# Changing a nanobody against a HypC-family chaperone

The target is a bacterial chaperone of the HypC/HybG/HupF family, whose members help assemble hydrogenases.

Target sequence: MCMAIPSQIRSIDGVNATVECFGVSRVVNLMLLPEPAAVGDYVIVQAGGFAMEKLEPADALEALDYFARVLVEP

Starting nanobody: QVQLVESGGGLAKPGGSLRLSCVATGTSSIPPDMGWYRQAPGKDRELVAEIDIFGGTNYADSVKGRFTISRDDAKNAVYLQMSDLKSEDTAVYYCNIALLKRRGGRIYMEEYWGQGTRVTVSS

Modelled complex:
Amino acid sequence: MCMAIPSQIRSIDGVNATVECFGVSRVVNLMLLPEPAAVGDYVIVQAGGFAMEKLEPADALEALDYFARVLVEP
Amino acid sequence: QVQLVESGGGLAKPGGSLRLSCVATGTSSIPPDMGWYRQAPGKDRELVAEIDIFGGTNYADSVKGRFTISRDDAKNAVYLQMSDLKSEDTAVYYCNIALLKRRGGRIYMEEYWGQGTRVTVSS
Repeated sequence: MCMAIPSQIRSIDGVNATVECFGVSRVVNLMLLPEPAAVGDYVIVQAGGFAMEKLEPADALEALDYFARVLVEP
Repeated sequence: QVQLVESGGGLAKPGGSLRLSCVATGTSSIPPDMGWYRQAPGKDRELVAEIDIFGGTNYADSVKGRFTISRDDAKNAVYLQMSDLKSEDTAVYYCNIALLKRRGGRIYMEEYWGQGTRVTVSS
């Protein structure tokens, strides 16, 4: 779940991170991420629960705002 | 009220094909994530396939190359084309969708589950 929507890293434990996406927390694997990750970073989580890409905060927030406006049921 | 209606299950022979359908009613929103899970007797529910709003997919290793997930957002539907069926594919198949909802001024992702459709593969 949340494969297209940016998730924010809330904590890191070894190669795993807890991320949050619209109130849903998950454990994802960081081993495929091409850059070091830190708490507060935004990532795209792909199939299988791996973070694949880190986003700049402005881009992540823009994407989150877009999904909130377009996909939210009143 | 959001409801998921699955169909397309039934009896198949090894090597056969089935197409599962799941239609969401009670919502006009497009789900960011949709998927299929299955549960065989005595086993835990497991992911079979999932698809995001941009068409990105994930498959369990056991079904790669045999099953194809797709979505039709105009109908609020997700499909699972199952080919080259094996006895190991026998299970109840559940569709799952996620929707973004506003509650108390905040936006949350909520999951919804179908009641399941049975697939039996036997000779």

The site combines the target's N-terminus (Met1 to Ile5), the stretch from Cys21 to Val24, a loop bearing Ala47 and Gly48, and the helix and tail from Phe67 to Pro74. It is largely hydrophobic, with an acidic group at Glu73. The binder meets it with all three binding loops, CDR1, CDR2 and CDR3. Numbering runs sequentially along each chain and follows no antibody scheme.

All structures and outcomes here are predicted by a model, and none is measured. Each design changes the binder and is compared with the working design, the best so far, which is initially the starting nanobody.

1. With lysine in place of Leu99 and aspartate in place of Ile107, both in CDR3, computed binding is about level. Leu99 only grazes target Glu73, whereas lysine forms a salt bridge with it. Aspartate keeps isoleucine's contacts with target Phe22 and Val72 but loses Ala68, and nearby packing shifts. Gains and losses may cancel, and neither change is kept.

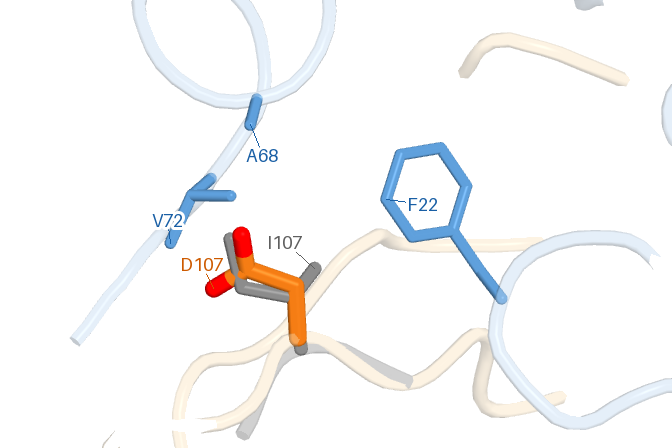
Aspartate in place of Ile107 near target Phe22, Ala68 and Val72, with the old side chain gray, the new one orange and target residues blue. The close-ups each come from a single predicted structure, whose polar contacts are dashed; only those that persist from model to model count as bonds in the text.

2. Glutamine in place of Tyr108 in CDR3 leaves the ranking essentially unchanged. Tyrosine rests on target Gly23, while glutamine just brushes target Phe22. The ring seems to contribute little, and the working design stays as it is.

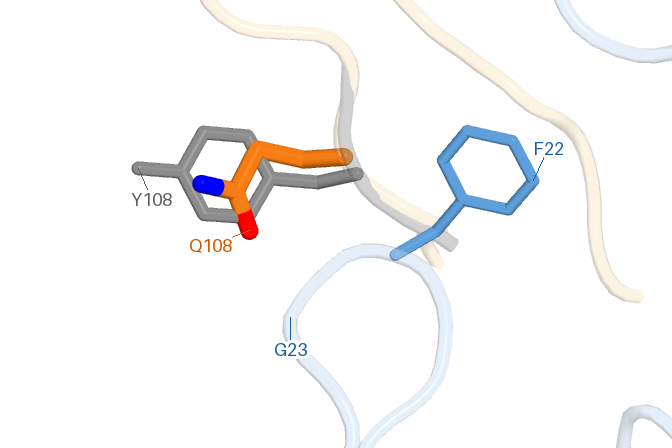
Glutamine in place of Tyr108, beside target Phe22 and Gly23.

3. Tyrosine in place of Met109 in CDR3 raises computed binding. Methionine packs against target Met1 and Cys2, with a main-chain hydrogen bond to Phe22. Tyrosine retains these, reaches target Ile5 and Val24, and hydrogen-bonds to the Cys2 backbone. Binder Leu100 also gains target Ile5, while binder Glu111 leaves Met1. The broad, polar-tipped ring probably fills this space better. This becomes the working design.

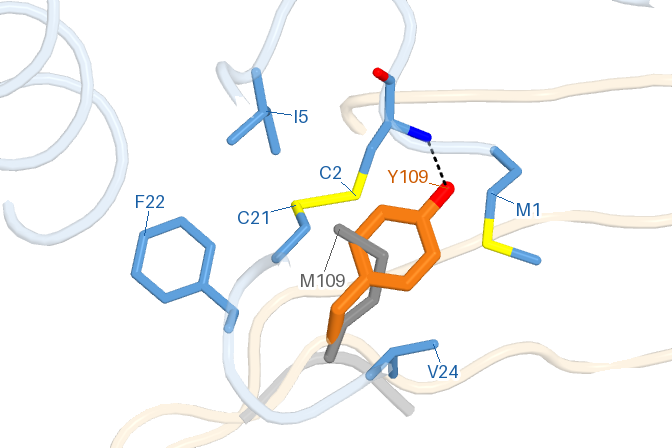
Tyrosine in place of Met109, among target Met1, Cys2, Ile5, Cys21, Phe22 and Val24.

4. Proline in place of Leu100 in CDR3 is strongly disfavored by the calculation. Leucine nestles among target Ile5, Phe22, Phe67, Leu71 and Val72, and with proline the model finds no reliable arrangement of the complex. Proline is shorter and constrains the backbone, so it may spoil both the packing and the loop's shape. Leucine stays.

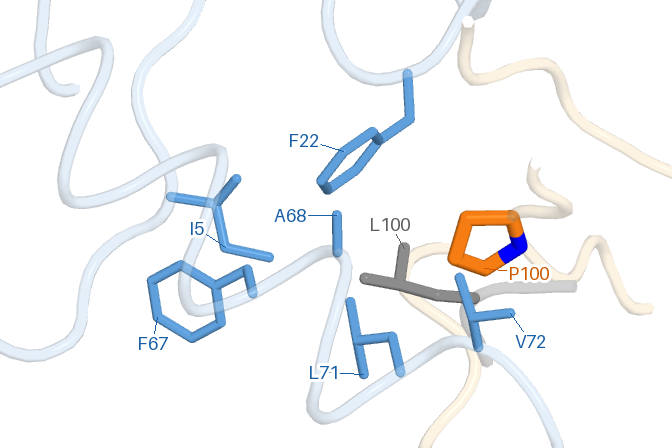
Proline in place of Leu100, with target Ile5, Phe22, Phe67, Ala68, Leu71 and Val72.

5. Leucine in place of Phe54 in CDR2 scores far below the working design. Phenylalanine lies against target Ala4 and Phe67, but leucine touches only Ala4. Losing the contact between aromatic rings is the likely cost, so phenylalanine is retained.

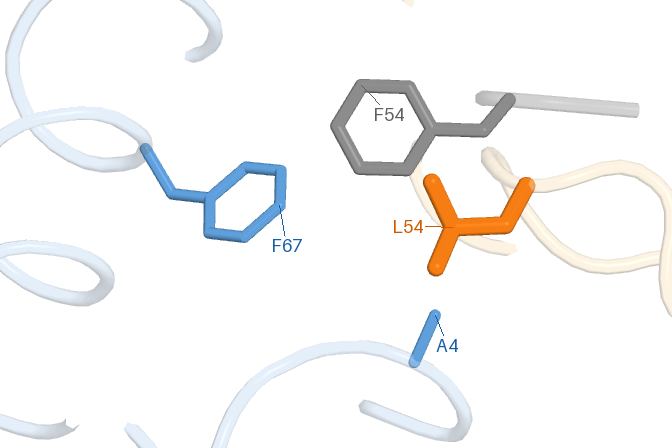
Leucine in place of Phe54, near target Ala4 and Phe67.

6. With serine in place of Asp33 in CDR1, computed binding drops sharply. Aspartate packs on target Met1 and hydrogen-bonds to the backbone of Cys2 and Met3. The serine design cannot be placed with confidence. A short, neutral side chain is probably a poor substitute for a carboxylate accepting bonds from backbone amides, and the change is dropped.

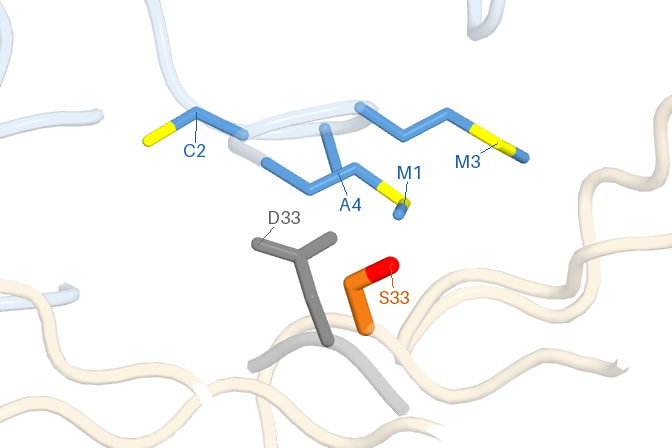
Serine in place of Asp33, beside target Met1, Cys2, Met3 and Ala4.

7. Isoleucine in place of Tyr109 ranks much lower. Tyrosine spans target Met1, Cys2, Ile5 and Val24, whereas isoleucine yields no trustworthy complex. Shorter than either tyrosine or methionine, and branched beside the backbone, it may fall short of these residues and disturb the main-chain bond to target Phe22. Tyrosine remains.

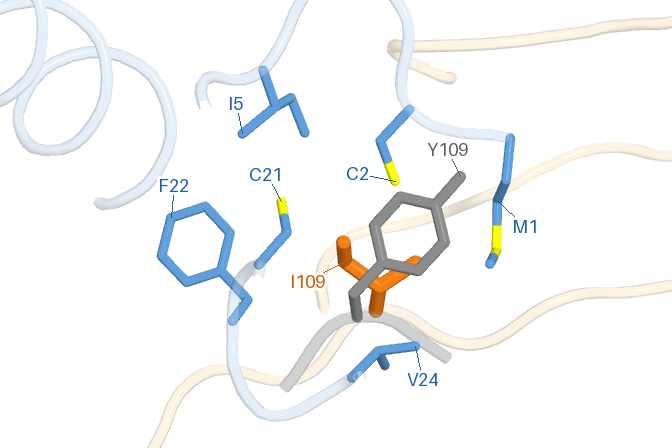
Isoleucine in place of Tyr109, among target Met1, Cys2, Ile5, Cys21, Phe22 and Val24.

8. Phenylalanine in place of Ile53 in CDR2, with arginine in place of Lys101 in CDR3, sends computed binding far down. Isoleucine packs on target Leu71 and lysine forms a salt bridge with target Glu73, but the new complex is too uncertain to read. Arginine preserves the charge, so crowding by the ring is plausible, though either change could be responsible. Both are discarded.

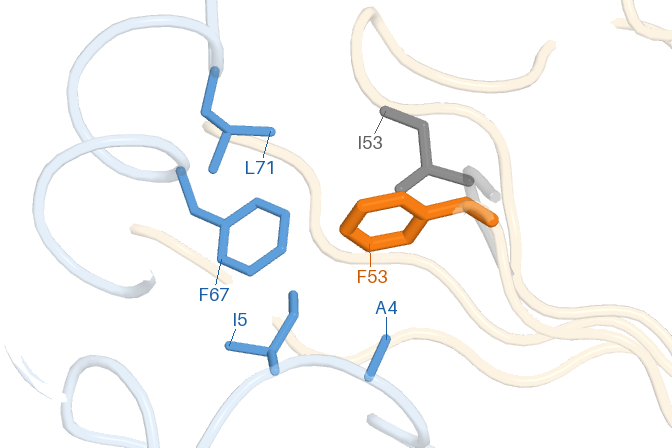
Phenylalanine in place of Ile53, with target Ala4, Ile5, Phe67 and Leu71.

9. Tyrosine in place of Ile107 is heavily disfavored by the calculation. Isoleucine fits against target Phe22, Ala68 and Val72, and tyrosine leaves the binder without a dependable placement. Since the small aspartate is tolerated in design 1, albeit with another change, bulk seems a likelier problem than polarity. Isoleucine is kept.

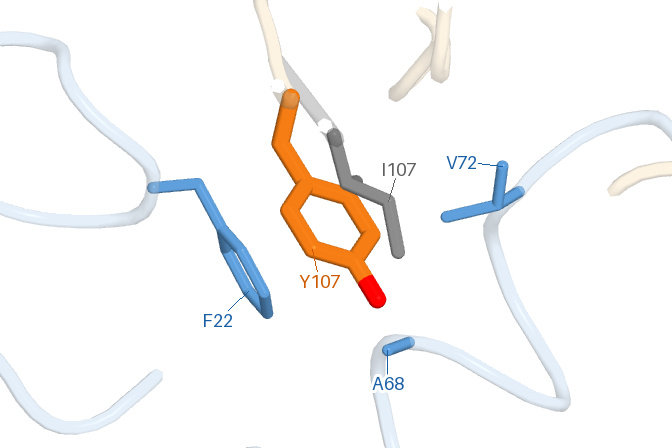
Tyrosine in place of Ile107, near target Phe22, Ala68 and Val72.

10. A design with isoleucine in place of Asp33 and phenylalanine in place of Ile53 scores far below the working design. No convincing complex emerges. Isoleucine's side chain cannot make aspartate's hydrogen bonds to the target's N-terminal backbone, and the ring may crowd target Leu71. Their effects cannot be separated, and neither goes forward.

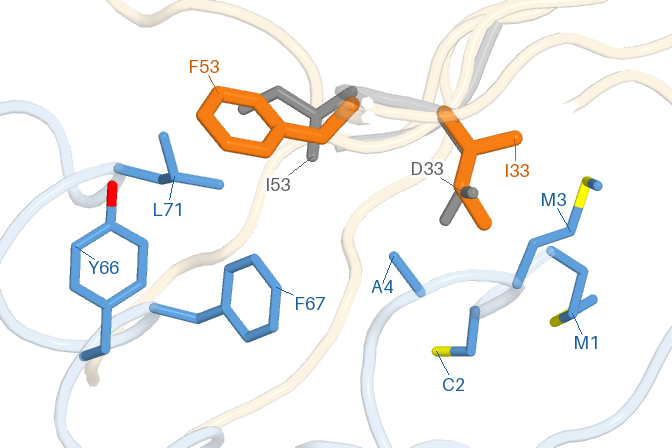
Isoleucine in place of Asp33 and phenylalanine in place of Ile53, laid onto the working design's pose near target Met1 to Ala4, Tyr66, Phe67 and Leu71.

11. With asparagine in place of Thr27 in CDR1, computed binding goes up. Threonine hydrogen-bonds to target Glu73, which asparagine hardly touches. However, the backbones of binder Ser28 and Ser29 now bond to Glu73, and Ser29 packs on target Leu71. In exchange, Ser29 loses its bond to the Glu73 backbone, binder Pro32 leaves Leu71, and binder Asp33 loses its bond to target Met3. The benefit may come from the loop resettling. This is the new working design.

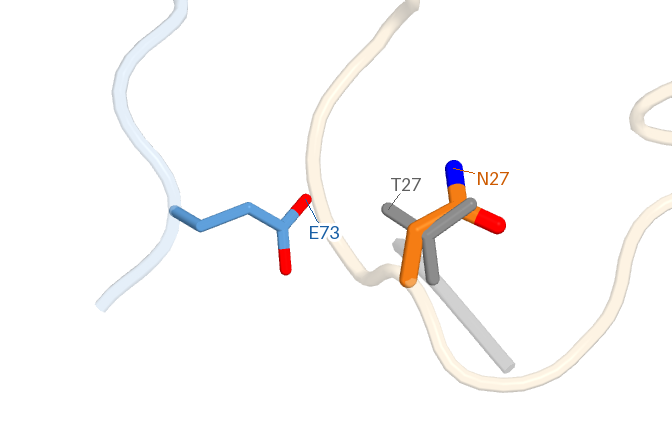
Asparagine in place of Thr27, beside target Glu73.

12. Serine in place of Gly26 in CDR1 ranks far lower. Glycine only skims target Glu73, so direct contacts do not explain why the serine complex is unreliable. The loop may need a backbone shape that glycine adopts more easily. Glycine stays.

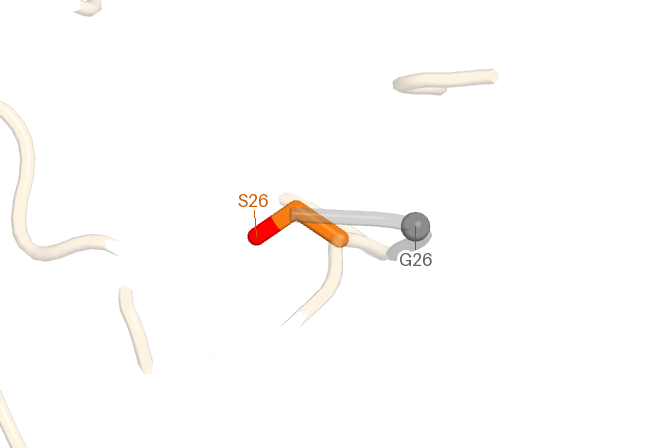
Serine in place of Gly26, with no target residue close enough to be drawn.

13. Glycine in place of Ser28 in CDR1, together with glutamine in place of Tyr108, scores above the working design. Glycine loses serine's side-chain bond to target Glu73 but keeps the backbone one. Glutamine settles against target Gly23, which tyrosine by now only grazes. Glutamine alone makes no difference in design 2, but that is a different background, so neither change can take the credit. Both join the working design.

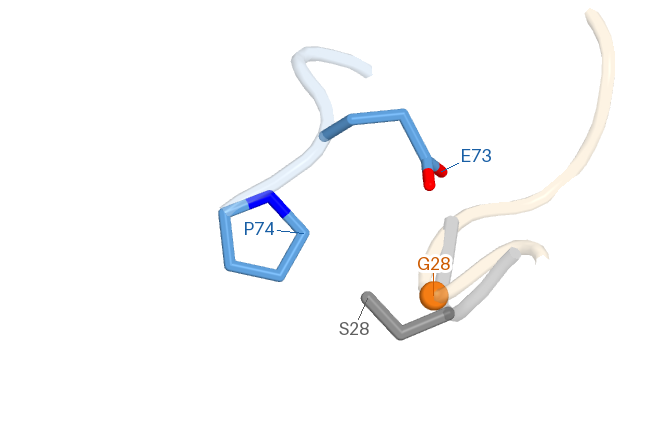
Glycine in place of Ser28, near target Glu73 and Pro74.

14. Arginine in place of Ile30 in CDR1 makes little difference to computed binding. Both side chains make only glancing contact with target Leu71, which may be why such different chemistry is tolerated. The change is not adopted.

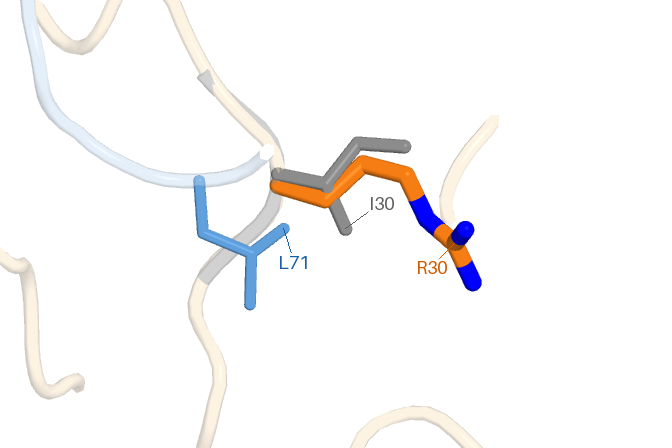
Arginine in place of Ile30, beside target Leu71.

15. With leucine in place of Gly28 and aspartate in place of Leu99, computed binding falls steeply. Glycine's backbone bonds to target Glu73, and Leu99 now packs against that residue. The altered binder has no reliable position. Aspartate could repel the glutamate, and the new leucine could distort CDR1. Both changes are set aside.

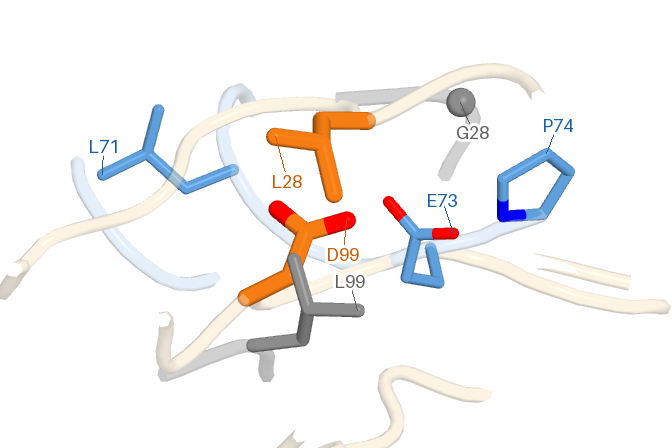
Leucine in place of Gly28 and aspartate in place of Leu99, laid onto the working design's pose near target Leu71, Glu73 and Pro74.

16. Leucine in place of Tyr109 ranks lower. Tyrosine now packs on target Met1, Cys2, Phe22 and Val24, while leucine keeps only Cys2 and the main-chain bond to Phe22. Binder Asp33 and Glu50 lose hydrogen bonds to the target's N-terminal backbone, and new contacts around target Gln46 and Ala47 apparently fail to compensate. Reach again seems to matter, and tyrosine is retained.

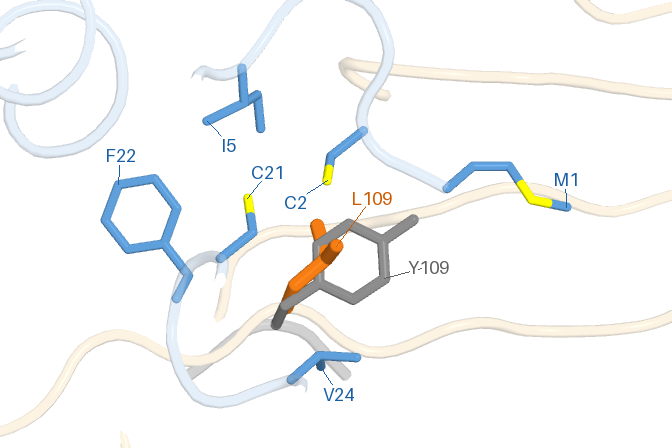
Leucine in place of Tyr109, among target Met1, Cys2, Ile5, Cys21, Phe22 and Val24.

17. Serine in place of Gly28, with arginine in place of Ile30, scores about even with the working design. Serine preserves the backbone bond to target Glu73, and arginine, like isoleucine, scarcely meets target Leu71. Alongside design 14, this suggests that either glycine or serine serves at position 28. The working design stands.

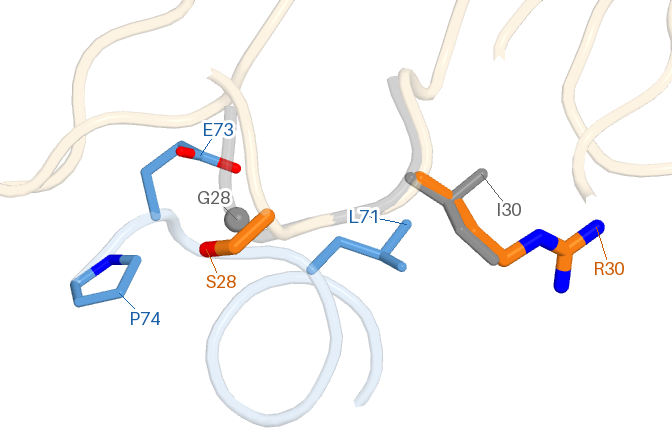
Serine in place of Gly28 and arginine in place of Ile30, with target Leu71, Glu73 and Pro74.

The best design overall is design 13, which carries asparagine in place of Thr27, glycine in place of Ser28, glutamine in place of Tyr108 and tyrosine in place of Met109. It ranks far above the starting nanobody, and its interface is predicted with confidence.

Final sequence: QVQLVESGGGLAKPGGSLRLSCVATGNGSIPPDMGWYRQAPGKDRELVAEIDIFGGTNYADSVKGRFTISRDDAKNAVYLQMSDLKSEDTAVYYCNIALLKRRGGRIQYEEYWGQGTRVTVSS

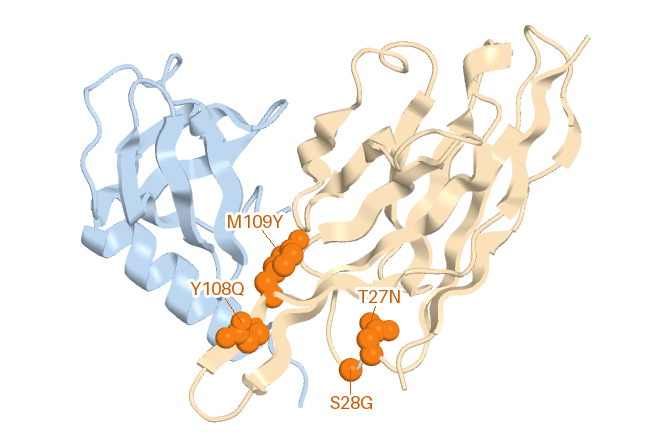
The whole final complex, with the target pale blue, the binder pale orange and side chains that differ from the start as orange spheres.

For this target, the predictions favor a binder that covers the hydrophobic surface closely: leucine at 100 in the central cluster, phenylalanine at 54 against target Phe67, and a compact side chain at 107. At 109 they favor tyrosine's broad ring over methionine, leucine or isoleucine. The target's N-terminal backbone is met by the binder's acidic Asp33 and Glu50. Target Glu73 is held by the CDR1 backbone, with glycine at 26, asparagine at 27 and a small residue at 28 favored. Position 30 appears permissive.

The predictions argue against proline at 100, leucine at 54, a bulky ring at 107, serine at 26 and removing the carboxylate at 33. Phenylalanine at 53, arginine at 101, leucine at 28 and aspartate at 99 also call for caution, though each is disfavored only as part of a pair.